The surface this binder covers is a largely hydrophobic stretch of helix, strand and loop, edged with charged side chains, on a saccharopine dehydrogenase NADP binding domain-containing protein from Bacillales. Every structure and outcome here is a computed prediction, and none comes from an assay.

The target: MMKQDIVVVGGYGHVGGQICKMLGDVYPGRVYAAGRRLEQAESFCQTMNGKVKPLQLTADESVDWQWLERTKLVIMCIDQESPAFARKCLMNGTHYMDISAKGSFLSQLEKLNAESCEATGVLSVGLALV

The starting design, an 83-residue minibinder: GRRFYALVILPDGRAFQVEVEADDDGVTVEFSEPIDENEPVIAIVKIEDEDGESEVFLERIERPTPESFERFVERALEEFRRR

Each round makes one or more replacements in the binder and compares the result with the running best.

## Round 1: Position 58

What does L to F at position 58, in the fifth strand, do? Predicted affinity falls. Both side chains rest against Q18, I19 and M22 on a target helix. The contacts don't explain the drop, though a rigid ring may fit there less comfortably than leucine.

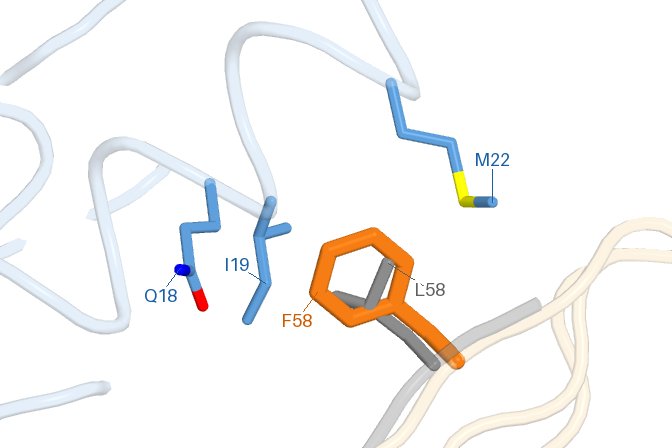
L to F at position 58 beside target Q18, I19 and M22, with the old side chain gray, the new one orange and the target blue. The close-ups each come from a single predicted structure, whose polar contacts are dashed; the discussion ignores those that don't recur across predictions.

## Round 2: Positions 12, 48 and 58

How about D to N at position 12, E to P at 48 and L to A at 58? Computed binding goes down sharply, and the complex can't be placed reliably. Binder E48, in the fourth strand, had a salt bridge to target K102 and backbone hydrogen bonds to A128 and V130. Proline lacks both the charge and the backbone NH, making it a plausible culprit, though not a proven one.

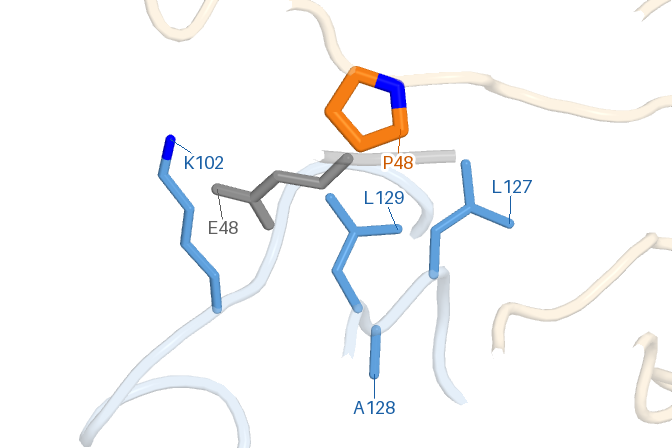
E to P at position 48, with target K102, L127, A128 and L129.

## Round 3: Positions 42, 58 and 81

What follows from I to V at position 42, L to H at 58 and R to Y at 81? The design badly underperforms in silico, again without a trustworthy pose. Binder I42 had leaned on target M22, L23 and V26, while R81, in the binder's helix, had no lasting contact. Polar histidine may suit leucine's greasy spot poorly, but the effects can't be separated.

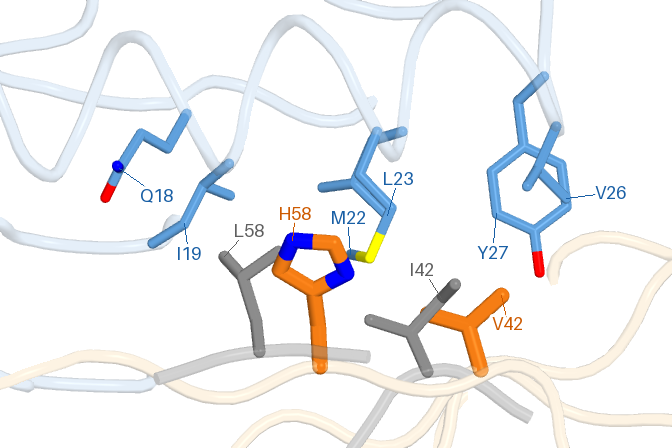
I to V at position 42 and L to H at 58, with target Q18, I19, M22, L23, V26 and Y27.

## Round 4: Position 44

Does I to V at position 44, in the fourth strand, matter? Predicted affinity drops. Isoleucine grazes target M97 and the shorter valine doesn't hold that contact, a thin explanation at most.

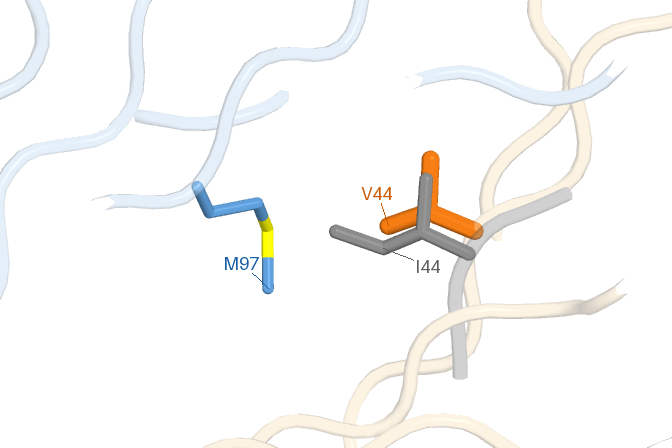
I to V at position 44 near target M97.

## Round 5: Position 15

What happens with A to P at position 15, in a loop? Computed binding goes up by a wide margin, giving a new running best. Alanine met only target L73, whereas proline also reaches H95 and V122. Its ring probably fills a shallow hollow while stiffening the loop. Elsewhere, binder Q17 gains contact with target V122, and binder E48 pairs backbones with target L127.

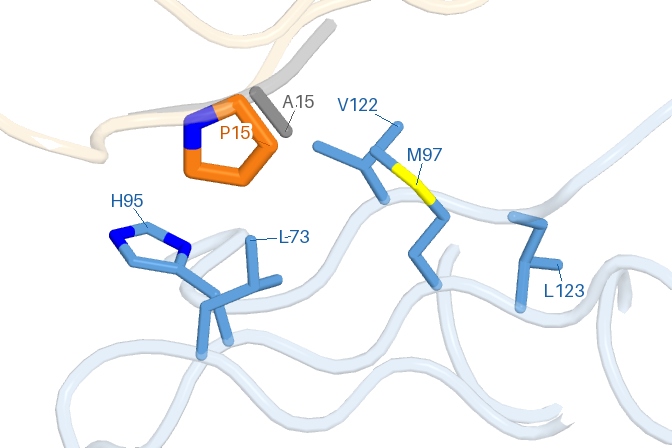
A to P at position 15 among target L73, H95, M97, V122 and L123.

## Round 6: Positions 12 and 49

And D to H at position 12 with D to S at 49? The design is less likely to bind, by the model. Histidine keeps the loop's backbone hydrogen bond to target K72, and serine gives up a faint touch on target L129. Losing negative charge near that lysine may contribute.

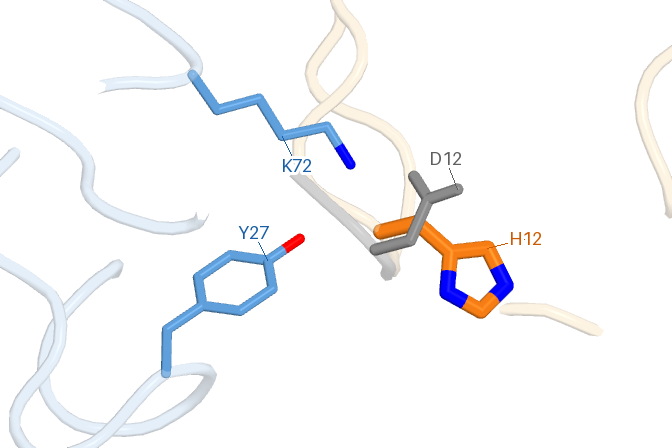
D to H at position 12 beside target Y27 and K72.

## Round 7: Position 19

What comes of E to R at position 19, in the second strand? Predicted affinity holds about level, and the replacement isn't kept. Neither side chain engages the target consistently, which may be why reversing the charge matters little.

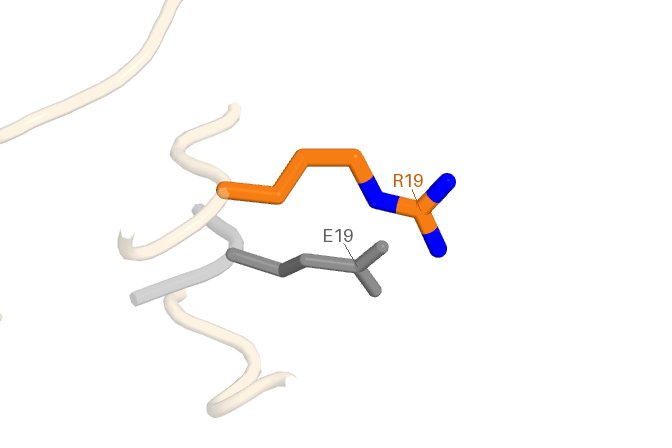
E to R at position 19, with no target residue close enough to draw.

## Round 8: Positions 4, 9 and 13

How do F to K at position 4, I to Y at 9 and G to E at 13 fare? Together they underperform in silico. The loop's new glutamate forms salt bridges with target R30 and K72. In the first strand, however, position 4 lets go of target L127, and position 9 of L23, L73 and M97. The lost hydrophobic packing seems to outweigh the new charge pairs.

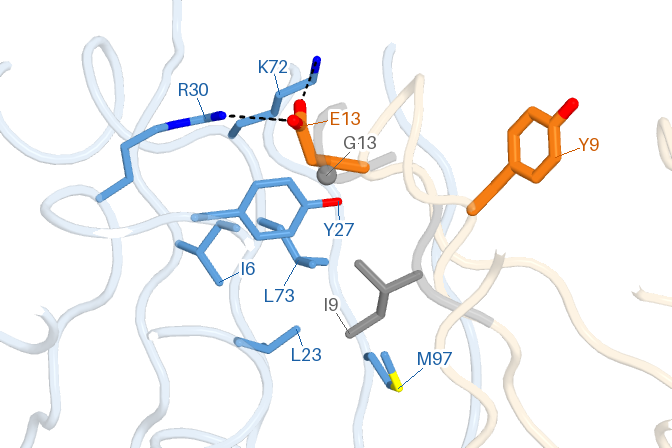
G to E at position 13 and I to Y at 9, with target L23, Y27, R30, K72, L73 and M97.

## Round 9: Positions 7 and 15

What about L to K at position 7 with P to L at 15? Predicted affinity falls steeply. Lysine, in the first strand, stays against target M97 but trades V122 and S124 for L123, bringing charge to a nonpolar patch. Leucine keeps target L73 and adds M97, but misses H95 and V122. Either replacement could be costly.

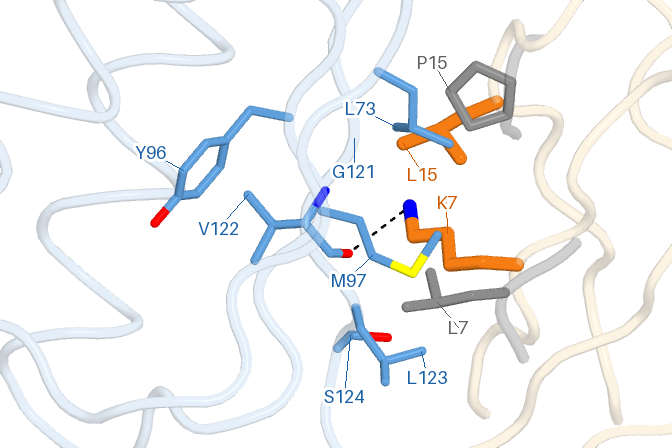
L to K at position 7 and P to L at 15, with target L73, M97, V122, L123 and S124.

## Round 10: Positions 7 and 42

Where do L to F at position 7 and I to V at 42 lead? Computed binding goes up, and both join the running best. Phenylalanine keeps target M97 and S124 and exchanges V122 for I99, hydrophobic company that should suit a ring. Valine retains isoleucine's partners on the target helix, and binder D12 gains a salt bridge to target K72. Neither replacement can claim the gain alone.

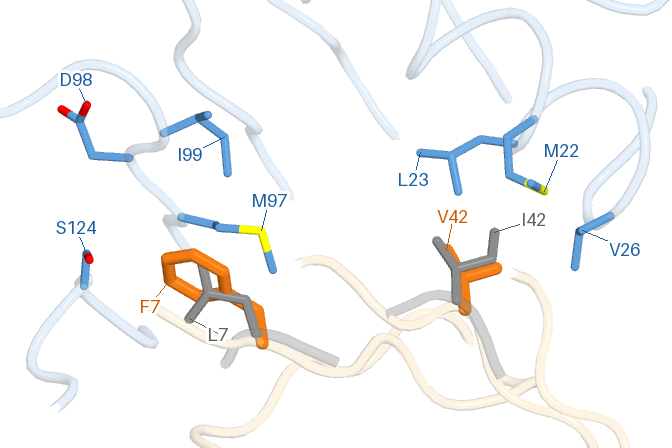
L to F at position 7 and I to V at 42, with target M22, L23, V26, M97, I99 and S124.

## Round 11: Positions 11 and 15

What is the effect of P to I at position 11 and P to L at 15? The design is far less likely to bind, by the model. Isoleucine adds a backbone hydrogen bond to target Y27, but leucine again swaps target H95 for M97, and binder D12 loses its salt bridge. Without these prolines, the loop may be too loose.

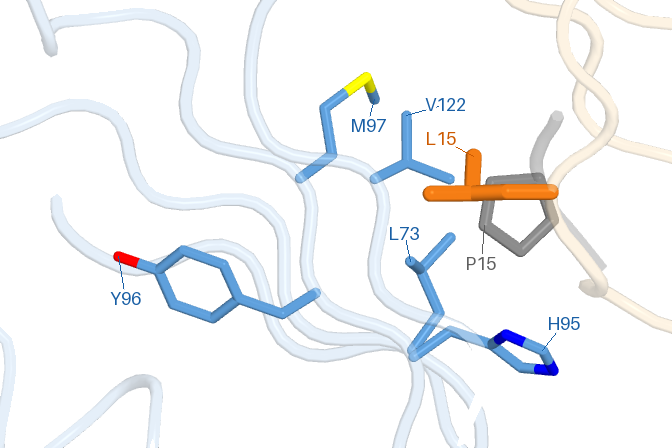
P to L at position 15, with target L73, H95, M97 and V122.

## Round 12: Positions 17, 19 and 44

How does the binder take Q to R at position 17, E to R at 19 and I to G at 44? It outperforms in silico, and all three carry forward. Glutamine only skimmed the target, while the longer arginine at this loop position hydrogen bonds to the backbone of target G121 and lies against V122. The new residues at 19 and 44 make no lasting contact. That hints at position 17, but it isn't tested alone.

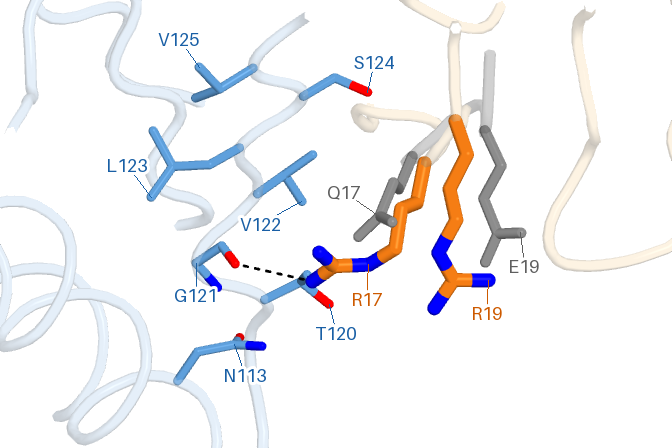
Q to R at position 17 and E to R at 19, with target T120, G121, V122, L123 and S124.

## Round 13: Positions 3, 11 and 21

What do R to N at position 3, P to W at 11 and E to K at 21 bring? Computed binding goes down a long way. Tryptophan settles against target V26 and Y27, and position 21 stays clear of the interface. Asparagine ends a like-charge encounter with target K102, but also the packing against K102 and V125. Binder F4 and Y5 lose hydrogen bonds to the backbone of target G126 and S100, suggesting that this end of the strand loosens.

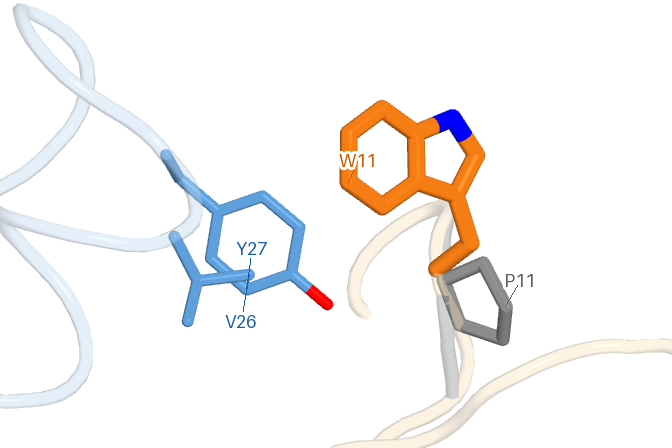
P to W at position 11 beside target V26 and Y27.

## Round 14: Position 42

Does V to Y at position 42 make a difference? Predicted affinity is essentially unchanged, so valine stays. Tyrosine keeps target V26 and loses L23, while binder F7 picks up target I19. This spot appears to tolerate different sizes.

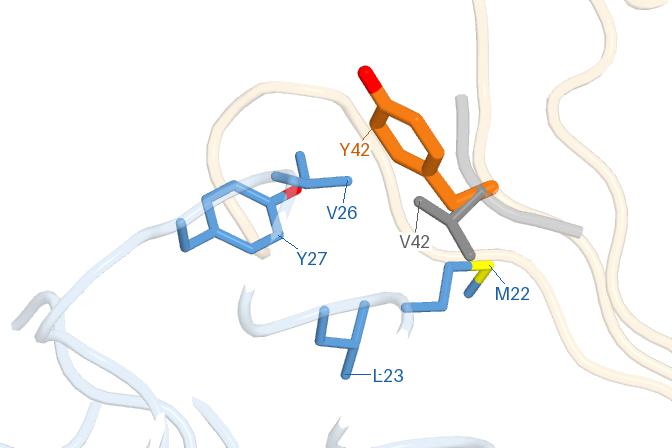
V to Y at position 42, with target M22, L23, V26 and Y27.

## Round 15: Position 15

What does P to V at position 15 do on its own? Predicted affinity plunges. Valine keeps target L73 and gains M97 but loses H95 and V122, and the binder shifts on the target. With alanine and leucine also missing H95, proline's shape seems to count for more than hydrophobicity.

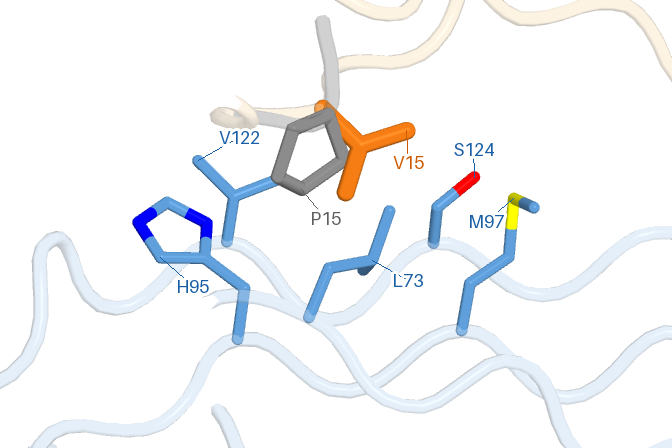
P to V at position 15, with target L73, H95, M97, V122 and S124.

## Round 16: Positions 3, 7 and 56

How do R to Q at position 3, F to V at 7 and V to T at 56 play out? The design heavily underperforms in silico. Glutamine drops target K102 and V125, valine trades target I99 for V125, and threonine, in the fifth strand, leaves target V15 and Q18. The binder moves, gaining salt bridges to target K72 and E110 that apparently can't repay the lost packing.

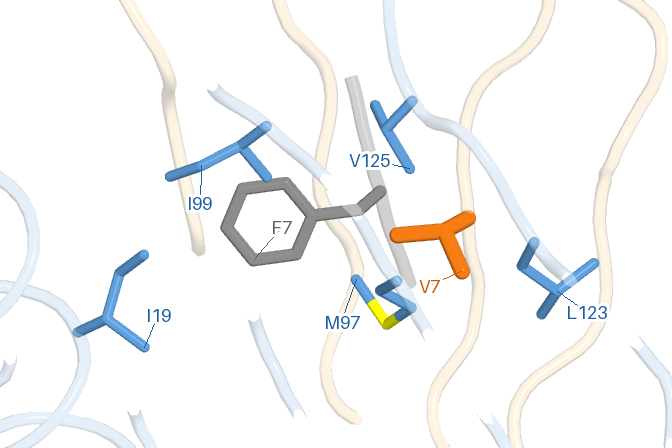
F to V at position 7, with target I19, M97, I99, L123 and V125.

## What the target wants

The overall best is the round 12 design, far ahead of the start in computed binding. It carries P15, F7, V42, R17, R19 and G44.

Its sequence: GRRFYAFVILPDGRPFRVRVEADDDGVTVEFSEPIDENEPVVAGVKIEDEDGESEVFLERIERPTPESFERFVERALEEFRRR

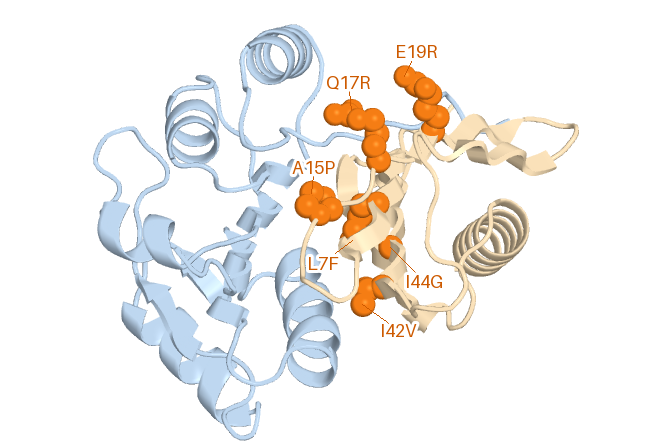
The final complex, with the target pale blue, the binder pale orange and side chains that differ from the start as orange spheres.

The predictions most clearly favor proline at binder position 15, against target L73, H95 and V122. They also favor a hydrophobic face: binder F7 on target M97 and I99, I9 on L23, Y27 and L73, and V56 and L58 along the target helix, with more latitude at 42.

Around that face, the best model has binder F4 and A6 pairing backbones with target G126 and S124, binder R17 reaching target G121, and binder E48 bridging to target K102. The evidence for these individual contacts is less direct.

The predictions argue against replacing P15, putting a ring at 58 or, more tentatively, adding polar groups to the hydrophobic face. New salt bridges do not rescue the modelled designs that give up packing.